The target is a type II toxin-antitoxin system PemK/MazF family toxin from Betaproteobacteria.

Target sequence (residues cited without a prefix): MYEAGSIVLIPFPFSDLSSSKRRPVLMLTTADARNDFIAMPLTSKPQPSPSLALTAGPLPEGGHLPLASWIKTDTAFSLSTTQVIKTLGRISEENRIYCVQQFCRYLRQGR

Starting antibody Fv (heavy chain H:, light chain L:, each numbered sequentially): VH: EVQLQQSGPELVKPGASVKISCKASGYTFTEYFMNWVKQSHGKSLEWIGNIDALNGGTSYNQKFKGKATLTVDKSSTTAYMELRSLTSEDSAVYYCTRLGDWPDTLDYWGQGTTLTVSS VL: DIVMTQSHKFMSTSVGDRVSITCKASQDIVHKIAWYQQKPGQSPKLLIYSASNRHTGVPDRFTGSGSGTDFTFTISSVQAEDLAVYYCQQLDKDPLTFGGGTKLEIK

Predicted structure:
Amino acid sequence: MYEAGSIVLIPFPFSDLSSSKRRPVLMLTTADARNDFIAMPLTSKPQPSPSLALTAGPLPEGGHLPLASWIKTDTAFSLSTTQVIKTLGRISEENRIYCVQQFCRYLRQGR
Amino acid sequence: EVQLQQSGPELVKPGASVKISCKASGYTFTEYFMNWVKQSHGKSLEWIGNIDALNGGTSYNQKFKGKATLTVDKSSTTAYMELRSLTSEDSAVYYCTRLGDWPDTLDYWGQGTTLTVSS
Amino acid sequence: DIVMTQSHKFMSTSVGDRVSITCKASQDIVHKIAWYQQKPGQSPKLLIYSASNRHTGVPDRFTGSGSGTDFTFTISSVQAEDLAVYYCQQLDKDPLTFGGGTKLEIK
């Protein structure tokens, strides 16, 4: 159902269940036994490095991105699949691995 | 084809209440928020509030708190807005409109319901 | 509340002309603006989202631009059927707020 590399919508702010706001996140992992996965946020505001730019339009492994976006590869957090509203599509395995590598590089630098 | 079909025009007396319906079709109703917008004669559009079609959670423009109550019926894929304690200032055209997933936008609109409050 | 200001309430143009309608936000909304067309007797219709993206089925002559606080909606070659009121709207913060509208008349 939820594959690693999927871009999914979650409520935002995460703690505000009355909010109509929804935001895309990248699933770095599939769900574990507790239905948790590791995610990176997307933003439509241009971002400096470390980030990965995504163009609007068809996604490599299916689906559609309606607005050009940047994956913030310096930020990762845990979410539950119960918070996922819908799937927009899926990025390439190559780009998923790139995001993981950028995050690990960022962490090694300690900055 | 996404369609939002609203109930017909209403002519009511001051002090009464009215309940306007918005029947949705062509999409999965519970995946989207429904919004309501007021358009007064000679005035711009005003956002009233929204409702989560999945769980019934609401958010209101402070101006309309106490005036409007939003509800949904998932089984009939219908959103409702009740306006209470009507005055002539409530005379307007009211729209239901769907909030798209992302990026946020009001992507489909009902045909509008004209409310006339006449003493 | 974020105030959306359309400086021109009324604009007159001719078929084939280029027309631009401006909208100013009272604070930075990045690109979180939509443009709607409301023809006489009809409900609003979404044309442009996120400042510059056309909604499905919207003709190429309709474009949008800008970011931050200053936004522009342009019709590159006006058609007779473009007689309408055009509204901008911010979707950055609740309450959602609309511009006052710009009525486009076609000579």
């Amino acid at each position: 159902m939820y594959e690693a590399g999927s871009i999914v919508l979650i409520p935002f702010p995460f703690s505000d269940l009355s909010s109509s706001k929804r935001r895309p996140v990248l699933m770095l992992t599939t769900a574990d036994a507790r239905n948790d996965f590791i995610a990176m946020p997307l933003t439509s505001k241009p971002q400096p490095s470390p980030s990965l730019a995504l163009t609007a339009g068809p996604l490599p492994e299916g689906g559609h991105l309606p607005l050009a976006s940047w994956i913030k590869t310096d930020t990762a957090f845990s979410l539950s699949t119960t918070q996922v509203i819908k799937t927009l599509g899926r990025i390439s395995e190559e780009n998923r691995i790139y995001c993981v590598q950028q995050f690990c590089r960022y962490l090694r630098q300690g900055r | 084809e996404v369609q939002l079909q609203q109930s017909g025009p209403e002519l009511v007396k001051p002090g009464a209440s009215v309940k306007i319906s918005c029947k949705a079709s062509g999409y999965t109703f519970t995946e989207y928020f429904m919004n309501w917008v007021k358009q007064s004669h000679g005035k711009s559009l005003e956002w009233i509030g929204n409702i989560d079609a999945l769980n019934g959670g609401t958010s209101y423009n402070q101006k309309f708190k106490g005036k409007a109550t939003l509800t949904v019926d998932k089984s009939s894929t219908t959103a409702y807005m009740e306006l209470r304690s009507l005055t002539s200032e409530d005379s307007a055209v009211y729209y239901c409109t769907r909030l798209g997933d992302w990026p946020d936008t009001l992507d489909y609109w009902g045909q509008g319901t004209t409310l006339t409050v006449s003493s | 509340d974020i105030v959306m200001t359309q400086s021109h309430k009324f604009m007159s143009t001719s078929v084939g002309d280029r027309v631009s309608i401006t909208c100013k936000a009272s604070q930075d909304i990045v690109h979180k603006i939509a443009w709607y067309q409301q023809k006489p007797g009809q409900s609003p219709k979404l044309l442009i989202y996120s400042a510059s993206n056309r909604h499905t089925g919207v003709p190429d002559r309709f474009t949008g631009s800008g970011s931050g606080t200053d936004f522009t909606f342009t019709i590159s070659s006006v058609q007779a059927e473009d007689l309408a009121v055009y509204y901008c709207q911010q979707l950055d913060k609740d309450p959602l707020t609309f511009g006052g509208g710009t009525k486009l008349e076609i000579k």

All structures and effects on binding described here are computed, not measured.

H:Asp104Gln is predicted to bind more tightly than the starting design and becomes the parent sequence. The aspartate in CDR-H3 forms a salt bridge with target Lys21, whereas glutamine hydrogen-bonds to the backbone of Ser20 and Arg22 and lies against Lys21 and Arg22. A close approach between the positive charges of L:Lys32 and Arg23 also disappears. An amide, which both donates and accepts hydrogen bonds, appears to suit this stretch of backbone better than a carboxylate.

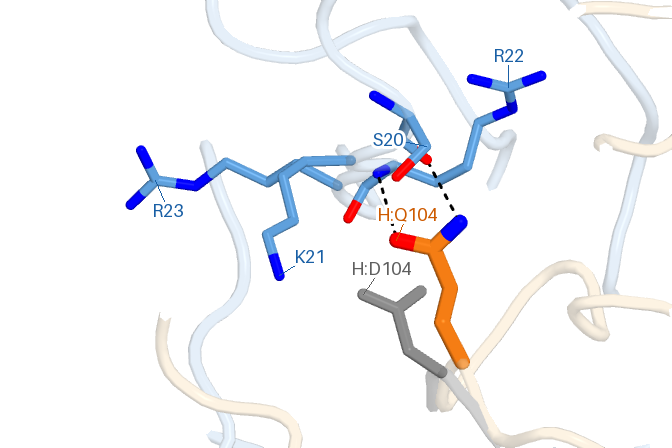
H:Asp104Gln is shown with the old side chain in gray, the new one in orange, and target Ser20, Lys21, Arg22 and Arg23 in blue. In every panel, a dashed line is a polar contact in that particular model; only those that persist from model to model count as bonds in the text.

H:Tyr32Arg/L:Ser50Gly/L:Asn53Tyr comes out level with the parent sequence in the prediction and is not retained. In CDR-L2, L:Tyr53 packs against Ala56 and Leu67 and hydrogen-bonds to the Ala68 backbone, while L:Gly50 gives up the serine's contact with Leu67. In CDR-H1, H:Arg32 brings positive charge near Arg22 and Lys86. Elsewhere, L:Asp94 gains a salt bridge to Lys21 and H:Trp102 loses Leu65. These gains and losses may cancel.

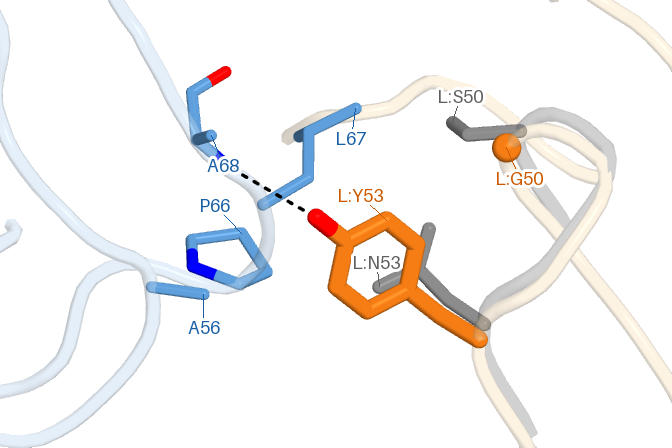
L:Asn53Tyr and L:Ser50Gly are shown with target Ala56, Pro66, Leu67 and Ala68.

L:Ser50Lys is strongly disfavored by the calculation and is discarded. The serine rests against Leu67, but the variant yields no reliable binding geometry, so its contacts are unknown. A long, charged side chain may be hard to accommodate beside this hydrophobic target residue.

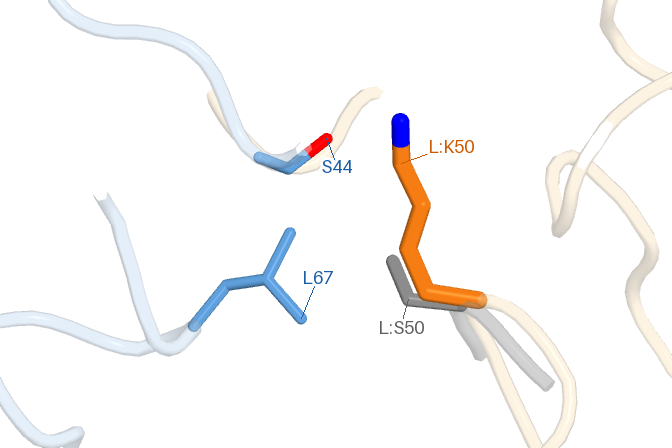
L:Ser50Lys is shown with target Ser44 and Leu67.

H:Phe33Tyr/H:Asp101Leu/L:Leu91Phe outperforms the parent sequence in silico, and all three replacements are carried forward. In CDR-H3, H:Leu101 keeps the packing against Leu9 and Lys86 but loses the salt bridge to Lys86, which now pairs with H:Glu31. Leucine plausibly better matches Leu9 and the aliphatic stem of the lysine. The ring at H:33 in CDR-H1 shifts from Ser20 to Lys21 while keeping Arg22, and the backbone hydrogen bond at L:91 in CDR-L3 moves from Lys21 to Ser19. H:Gln104 also gains contacts with Ser19 and Ser20. The improvement cannot be assigned to any one replacement.

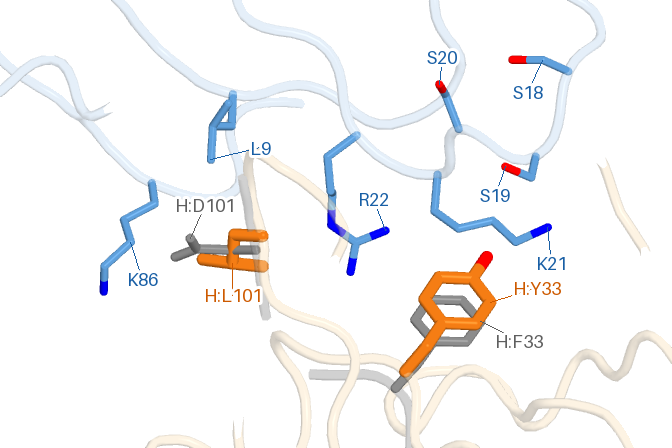
H:Asp101Leu and H:Phe33Tyr are shown with target Leu9, Ser18 to Arg22, and Lys86.

H:Asn50Gln/H:Trp102Leu/L:Lys93Tyr is a much poorer predicted binder, and the parent sequence stands. H:Trp102 in CDR-H3 spans a hydrophobic patch of Leu9, Pro24, Pro66 and Leu67, of which the smaller leucine reaches only the prolines. H:Gln104 also loses its bond to the Ser19 backbone. New packing of H:Gln50 (CDR-H2) against Lys21 and of L:Tyr93 (CDR-L3) against Leu17 and Ser18 does not compensate. Loss of the broad indole ring is the likeliest cause, although it is not tested alone.

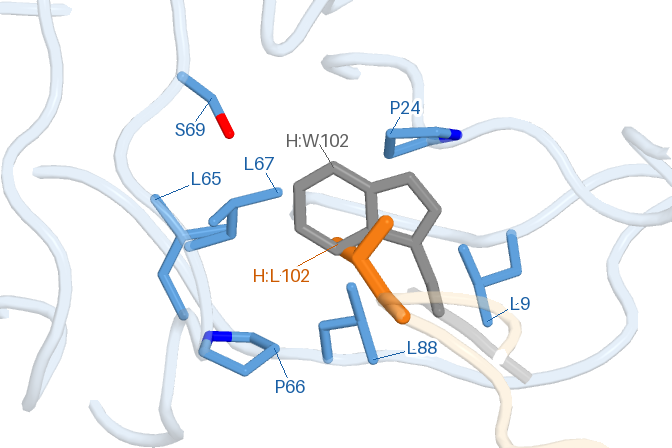
H:Trp102Leu is shown with target Leu9, Pro24, Leu65, Pro66, Leu67, Ser69 and Leu88.

L:Tyr49Thr/L:Ser50Trp/L:Asp94Asn comes out far behind in the prediction and is dropped. In the parent sequence, framework residue L:Tyr49 packs against Pro66 and hydrogen-bonds to its backbone, L:Ser50 touches Leu67, and L:Asp94 in CDR-L3 contacts Ser19 and pairs with Lys21. The variant cannot be placed on the target with any certainty. Shorter reach at L:49, crowding at L:50 and loss of charge at L:94 could each contribute.

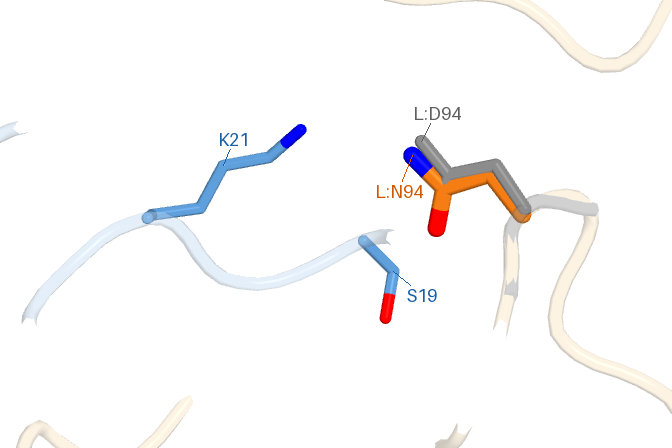
L:Asp94Asn is shown with target Ser19 and Lys21, the variant being superimposed on the parent's pose.

L:Leu96Tyr leaves predicted binding essentially unchanged and is not adopted. The CDR-L3 leucine only grazes Ser19, and tyrosine finds no lasting contact. Hydrogen bonds from H:Gln104 to Ser19 and Arg22 and from L:Asp92 to Ser19 are lost, and the contacts do not explain why this carries no evident cost.

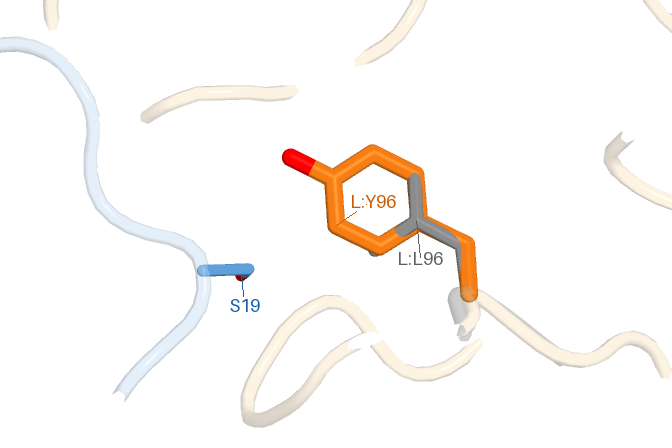
L:Leu96Tyr is shown with target Ser19.

H:Leu99His is neither favored nor disfavored by the calculation, so leucine stays. Both side chains merely brush Lys21, suggesting that this CDR-H3 position contributes little to the interface directly.

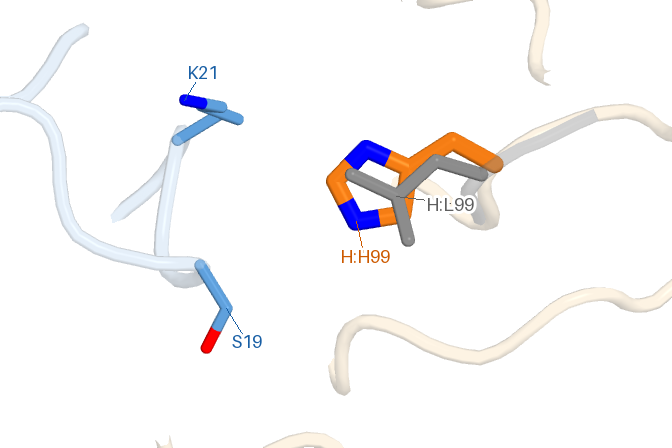
H:Leu99His is shown with target Ser19 and Lys21.

L:Asn53Tyr, now on its own, gives a better predicted binder and joins the parent sequence. Asparagine scarcely reaches Pro66 and Leu67, whereas tyrosine packs against Leu67, which L:Ser50 no longer contacts, and hydrogen-bonds to the Ala68 backbone. A ring tipped with a hydroxyl seems well matched to a hydrophobic side chain beside accessible backbone. H:Tyr32Arg or L:Ser50Gly may have masked this benefit earlier, although the parent sequence has also changed since then.

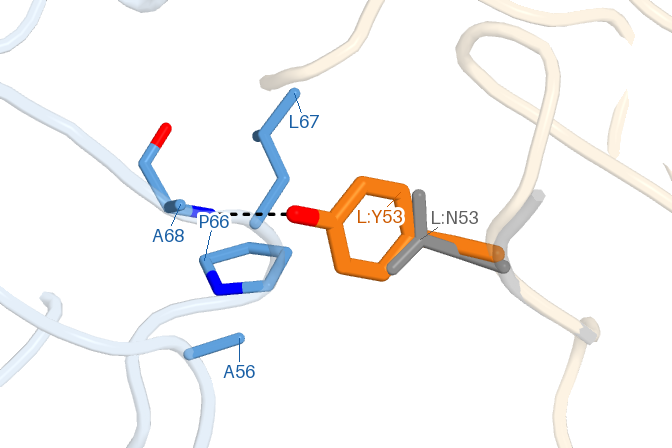
L:Asn53Tyr is shown with target Ala56, Pro66, Leu67 and Ala68.

L:Lys93Leu performs about as well as the parent sequence in silico and is not kept. Lysine already lies against Leu17, and leucine extends the contact to Ser18. Neither the extra contact nor the lost charge appears to matter much.

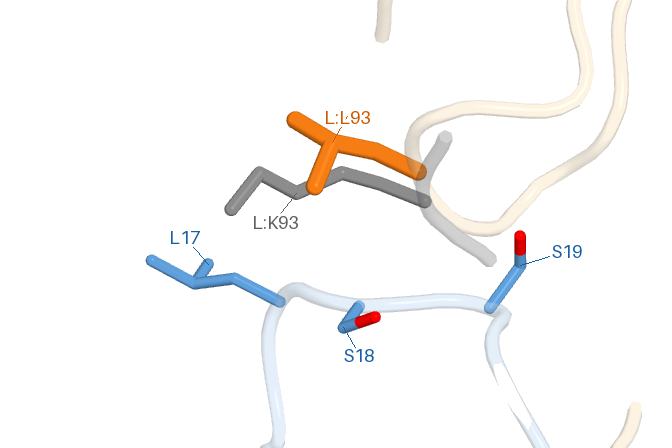
L:Lys93Leu is shown with target Leu17, Ser18 and Ser19.

H:Leu101Val is predicted to bind more weakly, so leucine is retained. Valine still touches Leu9 but no longer reaches Lys86, and the neighboring H:Trp102 loses Leu9 while gaining Thr43. New contacts from H:Glu31 and H:Tyr32 to Lys86 do not make up the difference. The shorter, β-branched side chain probably cannot span the surface between Leu9 and Lys86.

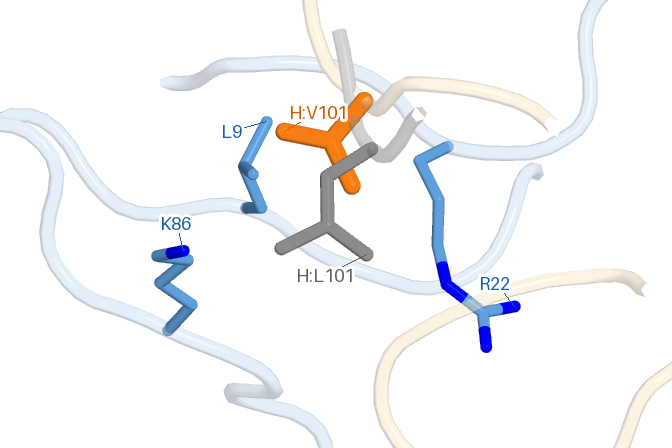
H:Leu101Val is shown with target Leu9, Arg22 and Lys86.

H:Gln104Arg underperforms by a wide margin in silico and is rejected. Arginine preserves the packing against Ser20 and Lys21 but makes none of glutamine's hydrogen bonds to the backbone of Ser19, Lys21 and Arg22. Other contacts rearrange, with H:Tyr33 losing Lys21, H:Trp102 losing Leu9 and L:Phe91 losing Ser19. Its length and positive charge probably both fit poorly against this basic segment.

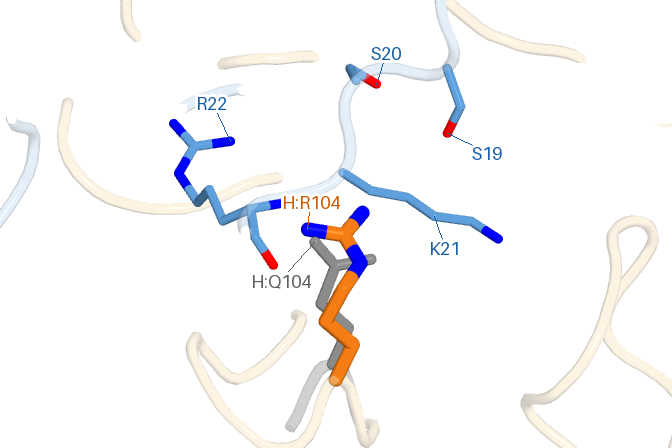
H:Gln104Arg is shown with target Ser19, Ser20, Lys21 and Arg22.

L:Lys93Phe makes no appreciable difference to the prediction, and lysine remains. Like leucine, phenylalanine keeps Leu17 and adds Ser18, reinforcing the inference that extra hydrophobic surface here brings little.

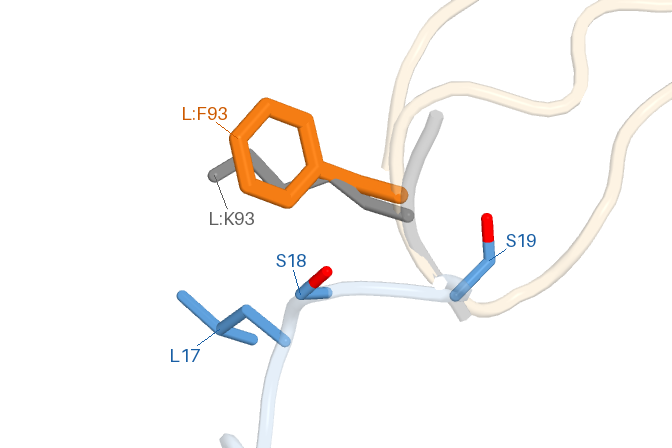
L:Lys93Phe is shown with target Leu17, Ser18 and Ser19.

H:Pro103Glu is predicted to bind far more weakly and is set aside. The CDR-H3 proline sits against Pro66 and Leu67, while the variant gives no dependable model of the complex. Glutamate would put a charge on a nonpolar surface and might also loosen the loop that positions H:Trp102 and H:Gln104.

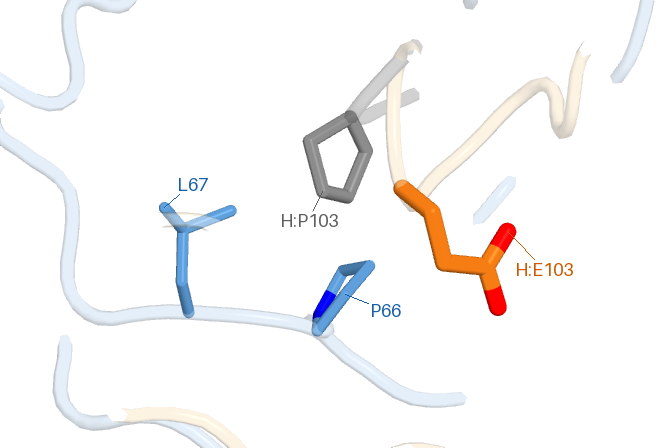
H:Pro103Glu is shown with target Pro66 and Leu67, the variant being superimposed on the parent's pose.

L:Asp94Gly is disfavored by the calculation and is not carried forward. Aspartate packs against Ser19, whereas glycine makes a backbone hydrogen bond to Ser18. H:Tyr33 and H:Asn50 gain bonds to the target backbone, but H:Gln104 loses its hold on Lys21 and H:Trp102 again loses Leu9. Removing the side chain may let the interface shift at the expense of CDR-H3.

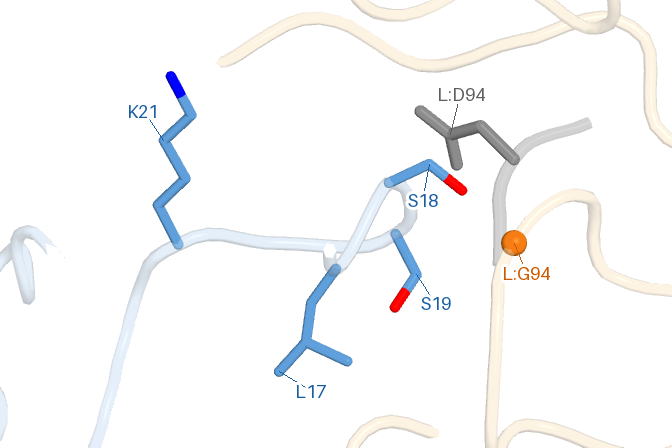
L:Asp94Gly is shown with target Leu17, Ser18, Ser19 and Lys21.

The best design overall carries H:Phe33Tyr/H:Asp101Leu/H:Asp104Gln/L:Asn53Tyr/L:Leu91Phe. It is a far better predicted binder than the starting design, although its modelled interface is only moderately certain.

Final sequence: VH: EVQLQQSGPELVKPGASVKISCKASGYTFTEYYMNWVKQSHGKSLEWIGNIDALNGGTSYNQKFKGKATLTVDKSSTTAYMELRSLTSEDSAVYYCTRLGLWPQTLDYWGQGTTLTVSS VL: DIVMTQSHKFMSTSVGDRVSITCKASQDIVHKIAWYQQKPGQSPKLLIYSASYRHTGVPDRFTGSGSGTDFTFTISSVQAEDLAVYYCQQFDKDPLTFGGGTKLEIK

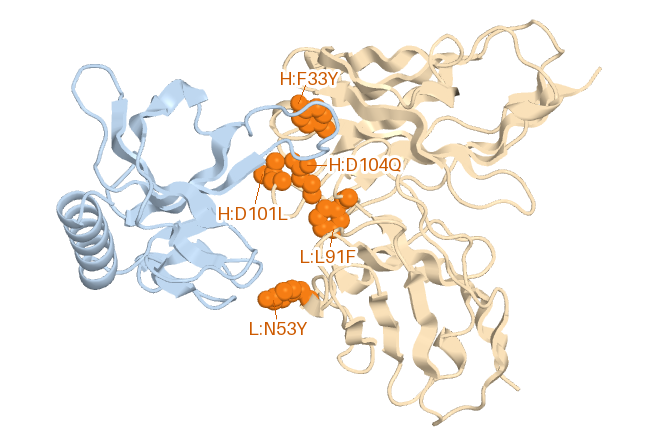
The final complex is shown with the target in pale blue, the binder in pale orange, and side chains that differ from the start as orange spheres.

Against this target, the predictions favor a CDR-H3 that combines hydrophobic packing with backbone recognition. H:Leu101 supplies the length to bridge Leu9 and Lys86, H:Trp102 spreads a large aromatic ring over Leu9, Pro24, Pro66, Leu67 and Leu88, and H:Pro103 adds a rigid, nonpolar contact. Contact between H:102 and Leu9 is lost in every disfavored variant that can be reliably modelled. At H:104, a neutral amide that bonds to the backbone between Ser19 and Arg22 is preferred to either aspartate or arginine.

Around this core, the predictions favor tyrosine at L:53 against Leu67 and Ala68, and aspartate over glycine at L:94. H:Glu31, H:Tyr33, L:His31, L:Tyr49 and L:Phe91 make supporting contacts whose individual value is untested, while the single replacements at H:99, L:93 and L:96 change little. The calculations argue against charge at H:103, valine at H:101 and lysine at L:50. Less directly, they also argue against other bulky residues at L:50, a smaller side chain at H:102, and added positive charge near target Arg22 and Lys86.